# A minibinder along the strand and helices of a CopG protein

The starting design is a 91-residue minibinder that lays its first strand alongside the strand of its target, a bacterial ribbon-helix-helix CopG domain-containing protein. The binder's sheet and an adjoining loop meet the target's helices, while its second helix rests against the target's strand.

Target: MATNKPRYTVSVDDEMFKAIENFRFENRFQTRSEATVELIRLGLEQLKKEQEEQKKAQKNKPSCEENE

Starting binder: SKRYILVIFPDPPGFGGLIVIDDDGVLEVDVNYYDKNGRVWPFYSRIEIKDSKAFERLKRRLRRWARRVGKEVEELVEDFIEVLEEVKAAN

Here is the predicted structure of the unmutated complex.
Amino acid sequence: MATNKPRYTVSVDDEMFKAIENFRFENRFQTRSEATVELIRLGLEQLKKEQEEQKKAQKNKPSCEENE
Amino acid sequence: SKRYILVIFPDPPGFGGLIVIDDDGVLEVDVNYYDKNGRVWPFYSRIEIKDSKAFERLKRRLRRWARRVGKEVEELVEDFIEVLEEVKAAN
């Protein structure tokens, strides 16, 4: 019986696959899973930083339209 | 052209699976497990996806490989086989 642990599938083309493999070798990850999870983590951190910067920019707008 | 399907298992991180399918219906399966002692357990197979007997043999070989490796891998291999079934159904 299959485990209930999360798994994730992603389909990539040749170029993306080779980029992920290069990242894996350069950063000495044993598995593609480890390398891919690290890339996802880095992307999520960058997204979080961008969202926080957008929130700060919106709060600093000289606007009175937040009446609700 | 080829489609590379990365099957990602964050826990345990030592298990990694790759499914490759091309336009000619060639299915490649590349699975590796790196255990706690640093030993690598490889598995590779290449079949025609429409050959149902070869597909059943692939699943049986994967399950046998998992039994050699360890109990924890057996469950991960069943999840991996579910992905293989999805790929077969789509092709």

Binder Tyr4, Leu6 and Ile8 form backbone hydrogen bonds with target Val12, Val10 and Tyr8. Two target arginines add salt bridges: Arg32 with binder Asp30, and Arg7 with binder Asp79 and Glu82.

All structures and binding outcomes here are computed, not measured. Each variant makes one or more binder swaps in the current lead, the best design so far, and is compared with it.

## The sheet and its adjoining loop

What does P13L do in the loop after the first strand?

Predicted stability stays about the same, so the starting design remains the current lead. Like proline, leucine hydrogen-bonds through its backbone to target Thr31 and rests against Glu34. It also reaches target Ser33 and Val37, but binder Phe9 loses its backbone bond to Ser33, which may offset the gain.

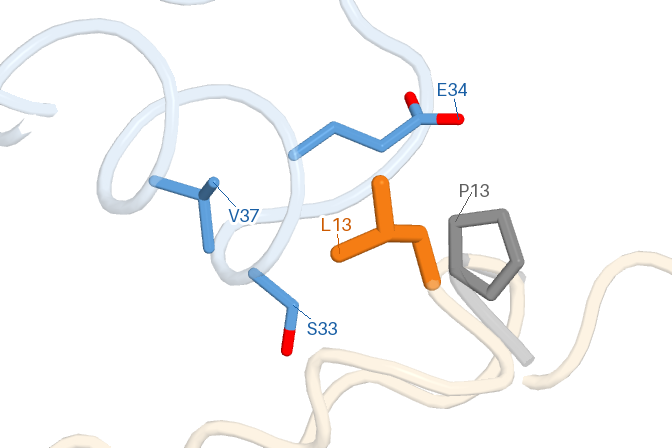
P13L near target Ser33, Glu34 and Val37, with the old side chain gray, the new one orange and target residues blue. These views use one predicted model apiece and draw its polar contacts as dashes; a bond that most other predictions lack is treated as absent in the text.

What happens with Y4G and Y34I in the sheet, plus E78D in the second helix?

The variant is predicted to destabilize the complex and is dropped. Binder Tyr4 normally lies against target Asp14 and Phe17, and binder Tyr34 against target Gln30 and Thr31; binder Glu78 has no consistent partner. Losing both rings plausibly costs packing, though the variant cannot be placed reliably on the target.

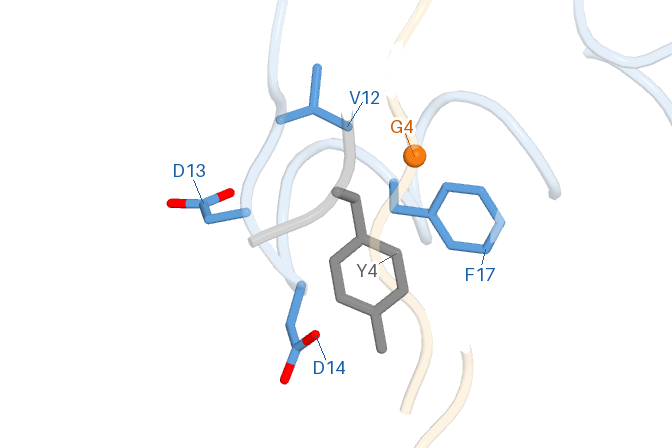
Y4G beside target Val12, Asp14 and Phe17.

How do the sheet swaps L6W and D30L fare with the helix swaps E78F and D79S?

Together they are predicted to destabilize the complex, and none is kept. The swaps remove the charges that pair with target Arg32 and Arg7, and tryptophan may crowd the space binder Leu6 fills by target Phe17 and Arg32. With no dependable model of the complex, neither explanation can be confirmed.

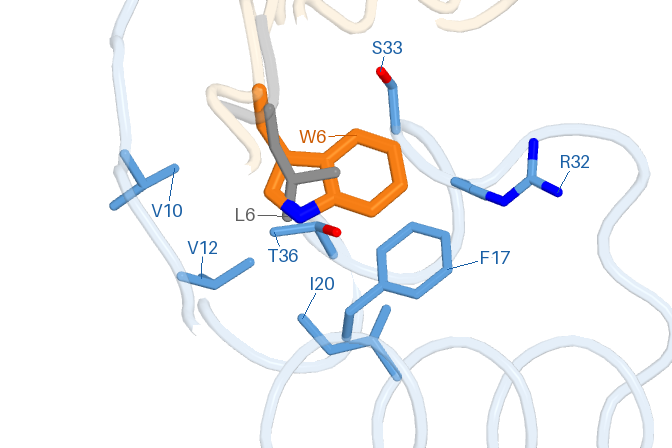
L6W among target Val10, Phe17, Arg32 and Thr36.

What about G16D in the second strand?

This swap is predicted to stabilize the complex and enters the current lead. Glycine only grazes target Thr31 and Ser33, whereas aspartate nestles against Thr31 and Arg32, forming a salt bridge with the arginine and a hydrogen bond to its backbone. That pairing probably outweighs the loss of binder Phe9's backbone bond to target Ser33.

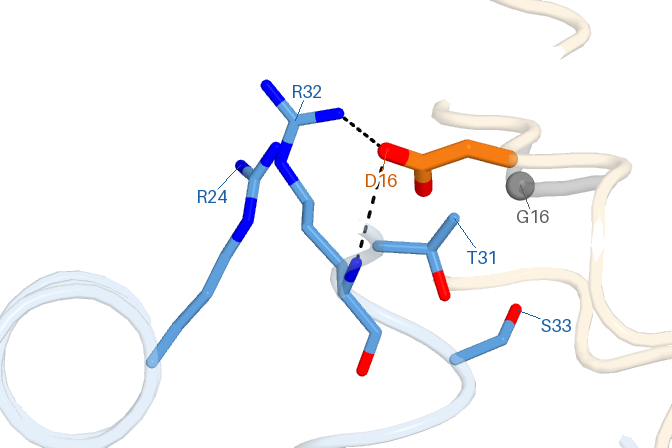
G16D with target Arg24, Thr31, Arg32 and Ser33.

## Around the target's strand

What follows from V7S and Y34M in the sheet, with P12K in the loop?

The combination is predicted to destabilize the complex and is set aside, its binding geometry uncertain. In the current lead, binder Val7 covers target Thr9, and binder Tyr34 hydrogen-bonds to target Arg24. Both contacts may suffer, and the new lysine could repel target Lys5, which binder Pro12 brushes.

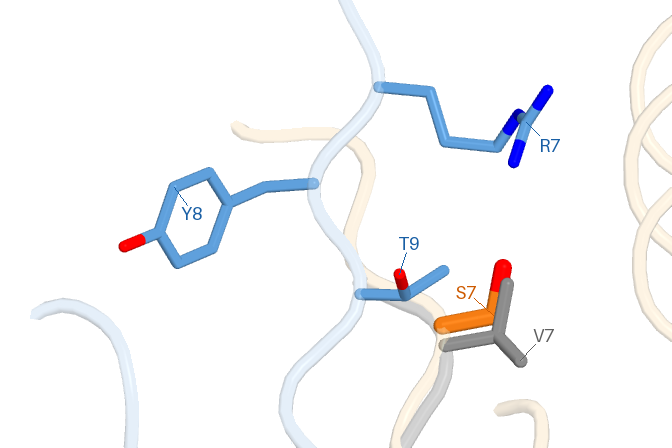
V7S opposite target Arg7, Tyr8 and Thr9.

Does V83T in the second helix make a difference?

It is predicted to destabilize the complex, so the current lead keeps valine. Binder Val83 sits against target Arg7 and Thr9. Threonine trades a methyl for a hydroxyl, which may fit poorly in this design's surroundings, but no reliable arrangement emerges to show how.

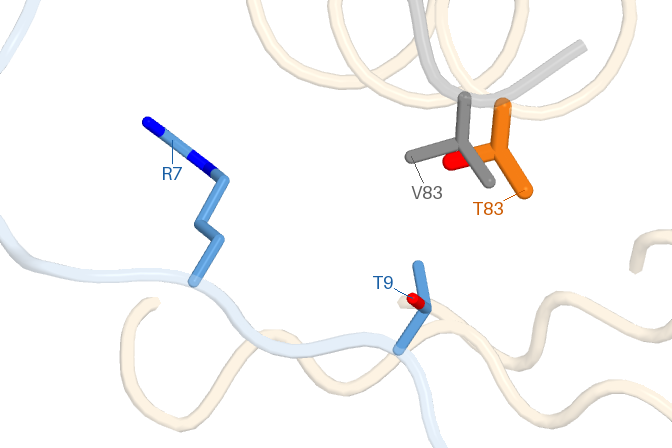
V83T next to target Arg7 and Thr9.

And E82L, one position earlier?

The modelled complex is about as stable as before, and the swap is not adopted. Glutamate's salt bridge with target Arg7 gives way to a glancing touch from leucine. That bridge seems dispensable, perhaps because binder Asp79 also pairs with the arginine.

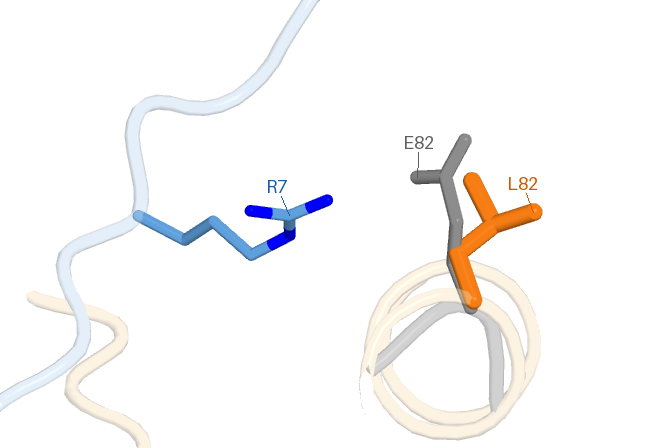
E82L facing target Arg7.

How does the binder respond to F9W and P10Y in the loop, L18Q in the sheet and D79L in the helix?

This variant is predicted to destabilize the complex strongly and is discarded. Binder Phe9 normally leans on target Arg7 and binder Pro10 skims target Pro6, where larger rings might clash. L18Q puts a polar group where leucine meets target Phe17, and D79L removes side-chain bonds to target Thr3 and Arg7. The variant's placement is unresolved, and any of these could contribute.

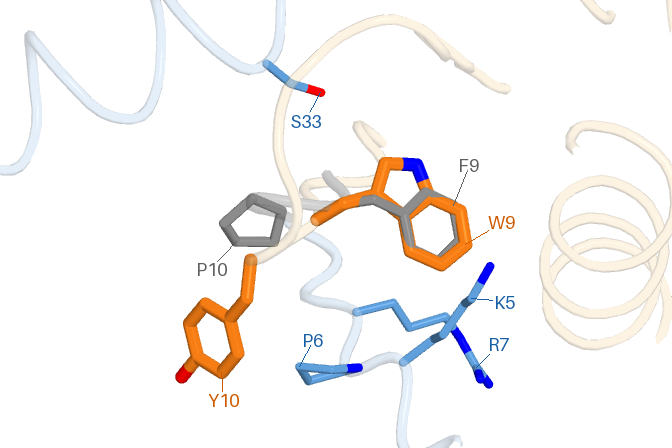
F9W and P10Y near target Lys5, Pro6, Arg7 and Ser33.

What do Y4R, I8T, F15V and L18A do across the first two strands?

A large destabilization is predicted, with no trustworthy pose, so the current lead stands. Binder Tyr4 and Leu18 both contact target Phe17, binder Ile8 lies among target Tyr8, Ser33 and Thr36, and binder Phe15 just reaches that serine. Smaller or more polar replacements probably strip away much of this packing.

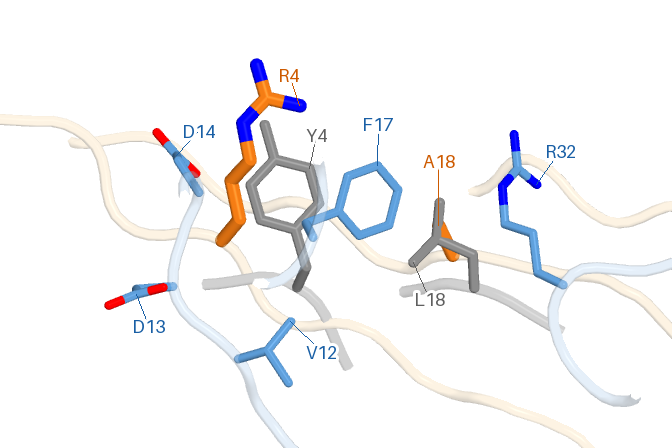
Y4R and L18A around target Asp14, Phe17 and Arg32.

What does the helix swap D79S do alone?

It leaves predicted stability essentially unchanged and is not taken up. Aspartate hydrogen-bonds to target Thr3 and forms a salt bridge with Arg7; serine instead hydrogen-bonds to Arg7 through side chain and backbone. These bonds may compensate, along with a new one from binder Asp30's backbone to target Arg32.

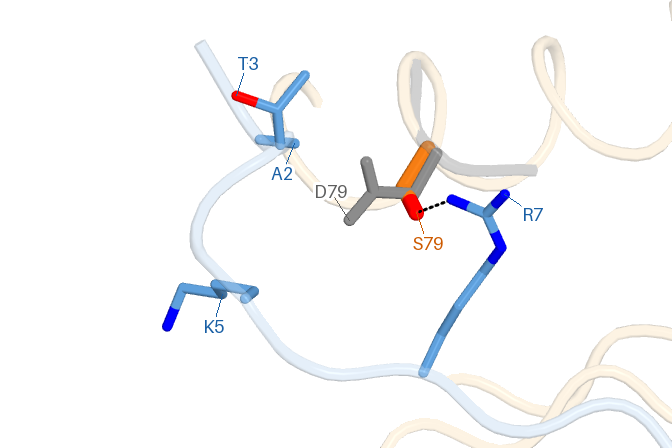
D79S with target Ala2, Thr3, Lys5 and Arg7.

What if D79S comes with E82M, the loop swap P13L and the strand swap G17P?

The set is predicted to stabilize the complex, and all four swaps join the current lead. Binder Ser79 bonds to the backbone of target Lys5, while both helix salt bridges to target Arg7 disappear. Binder Met82 and Pro17 only brush target Arg7 and Arg32, respectively, and binder Leu13 loses proline's contact with target Glu34. The benefit may be indirect, since binder Val7, Phe9 and Pro12 gain contacts with target Ser33, but no single swap can be credited.

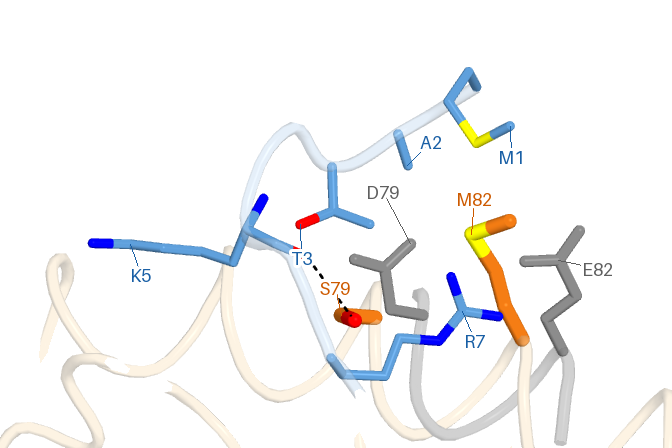
D79S and E82M beside target Thr3, Lys5 and Arg7.

How does V7A in the first strand fare?

It is predicted to destabilize the complex sharply, so valine stays. Alanine retains the backbone bond to target Ser33 but no longer covers Thr9, and binder Tyr34 loses its hydrogen bond to target Arg24. Valine's branched side chain, well suited to strands, probably helps seat the two strands together.

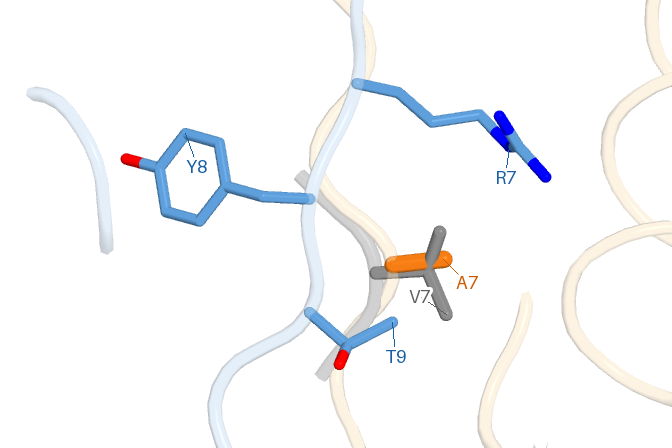
V7A across from target Arg7, Tyr8 and Thr9.

## The loop and the face toward the target's helices

What comes of P12D in the loop, P42I in the fourth strand and V83T in the helix?

The variant is predicted to stabilize the complex and becomes the current lead. Binder Asp12 exchanges proline's packing against target Thr31, Ser33 and Glu34 for a salt bridge with target Lys5, while binder Leu13 picks up target Thr31 and Ser33. Binder Thr83 hydrogen-bonds to target Arg7 in place of valine's packing, and position 42 has no steady partner before or after. V83T was unfavorable alone in an earlier lead, so its effect either depends on context or is outweighed here.

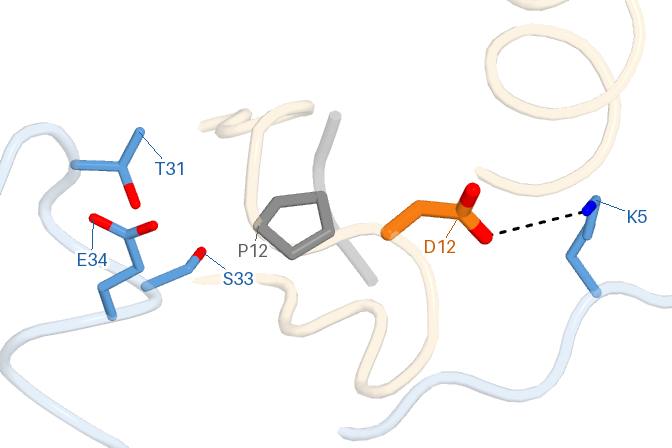
P12D with target Lys5, Thr31, Ser33 and Glu34.

What about I5L in the first strand, L13R in the loop and E78K in the helix?

They are predicted to destabilize the complex greatly and are not kept. Binder position 5 still meets target Thr9, and binder Arg13 keeps the backbone bond to target Thr31 while trading Ser33 for Val37. Binder Lys78 loses a faint contact with target Thr3. These modest shifts hardly explain the result, though added positive charge may suit this lysine- and arginine-bearing surface poorly.

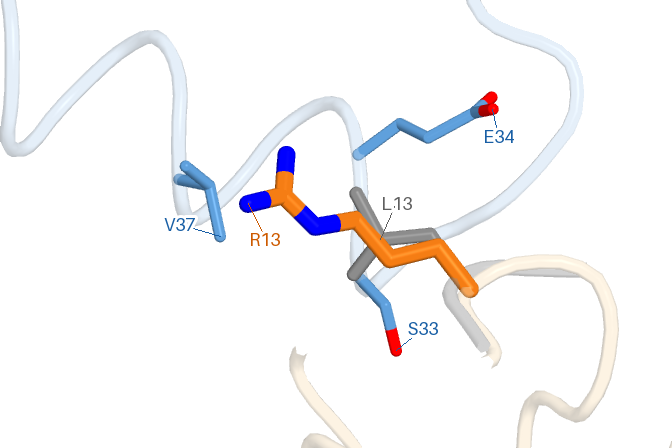
L13R near target Ser33, Glu34 and Val37.

How do D12Y, L18W and L76D, spanning loop, sheet and helix, work together?

Strong destabilization is predicted, leaving the current lead in place. Binder Tyr12 moves onto target Ser33 and Glu34, giving up the bridge to Lys5, although binder Asp76 and Asp11 now pair with that lysine. Binder Trp18 contacts target Phe17 and Arg32 as leucine does, but binder Leu6, Asp16 and Asp30 each lose an interaction with Arg32. The bulky ring may disturb that arginine's surroundings.

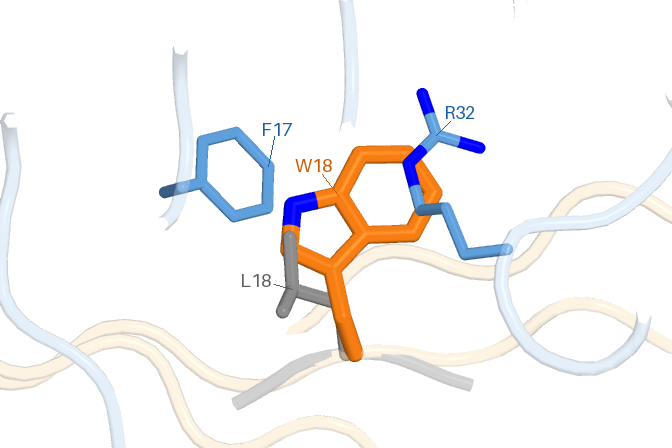
L18W against target Phe17 and Arg32.

Does Y4N in the first strand change anything?

The predicted effect is neutral, and tyrosine is retained. Asparagine preserves the backbone pairing with target Val12, the hydrogen bond to Asp14 and contact with Phe17, and adds a bond to Val12's backbone. An aromatic ring therefore seems optional here.

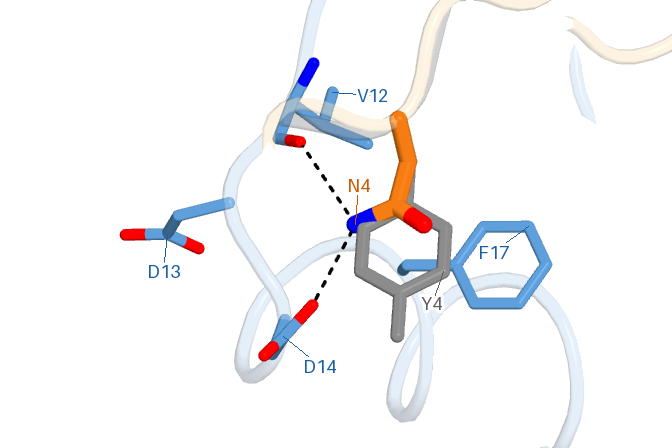
Y4N beside target Val12, Asp13, Asp14 and Phe17.

What does G14N do in the loop?

It is predicted to stabilize the complex and is carried forward. Glycine lightly touches target Thr31, and asparagine only skims Gln30 and Thr31, so direct contacts explain little. A subtle repositioning may help, as binder Leu13 now reaches target Val37 and binder Met82 reaches target Asn4.

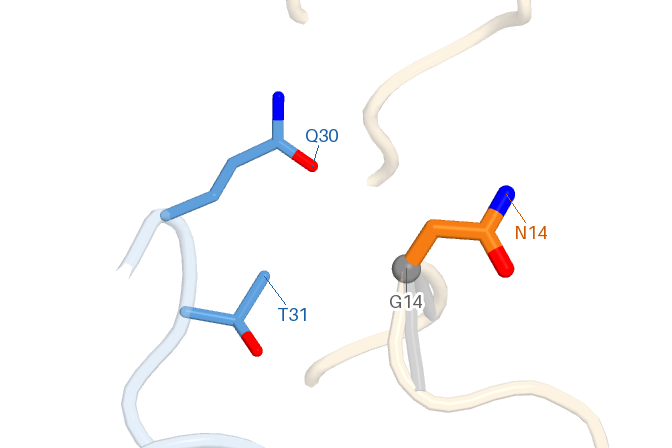
G14N near target Gln30 and Thr31.

What happens with D30E in the third strand?

Computed stability holds roughly level, so aspartate stays. The longer glutamate keeps the salt bridge with target Arg32, although the backbone bond to it goes, as do the new contacts with target Val37 and Asn4. Charge may matter more here than length.

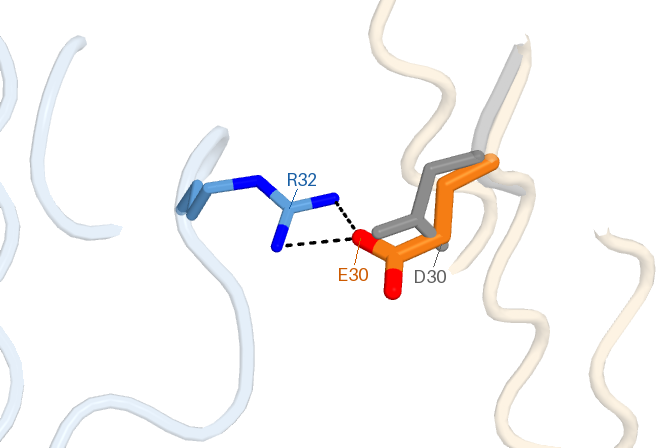
D30E facing target Arg32.

And F15L in the second strand?

The swap is predicted to destabilize the complex and is dropped. Either side chain scarcely reaches target Ser33, yet binder Asp30 loses its bonds to target Arg32, and target Lys5 switches from binder Asp12 to Asp11. Phenylalanine may act indirectly by supporting the binder's shape.

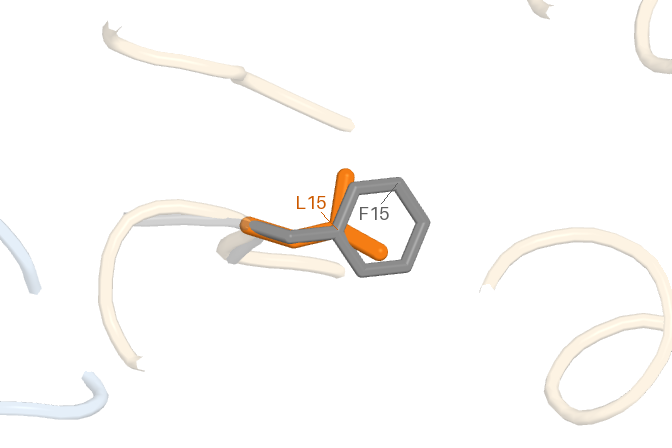
A close-up of F15L in the binder.

## The whole interface

The best design is the lead produced by G14N, which also carries P12D, P13L, G16D, G17P, P42I, D79S, E82M and V83T. It is predicted to form a far more stable complex than the starting design, with a confidently modelled interface.

Final binder: SKRYILVIFPDDLNFDPLIVIDDDGVLEVDVNYYDKNGRVWIFYSRIEIKDSKAFERLKRRLRRWARRVGKEVEELVESFIMTLEEVKAAN

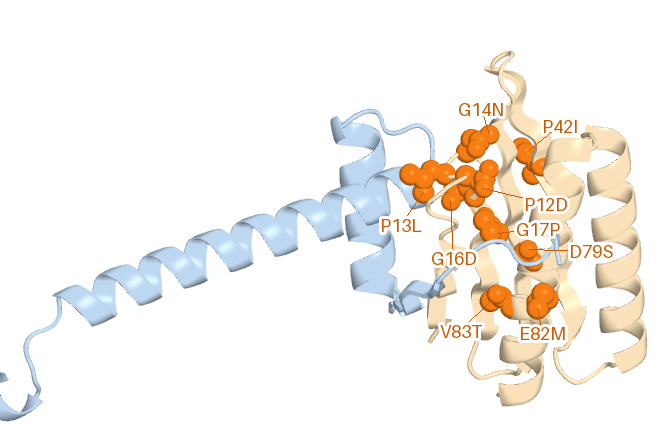
The final complex, with the target pale blue, the binder pale orange and side chains that differ from the start as orange spheres.

What does this target want from a binder?

The predictions favor a paired strand, with binder positions 4, 6 and 8 bonded to the target's backbone. Nonpolar Leu6, Val7, Ile8 and Leu18 supply the binder's packing, while position 4 accepts tyrosine or asparagine. Acidic side chains are favored around target Arg32, most clearly binder Asp16, supported by aspartate or glutamate at 30. In and beside the binder's loop, the preferred arrangement has Asp12 paired with target Lys5, Leu13 against the target's helix, asparagine at 14 and phenylalanine at 15. Target Arg7 appears not to need a salt bridge, since binder Ser79 and Thr83 offer hydrogen bonds in the best model.

The predictions argue against trimming binder Val7 or Phe15. Less certainly, because those swaps come in groups, they also disfavor shrinking or enlarging Leu18, putting polar groups at packed sheet positions, and adding positive charge to the loop.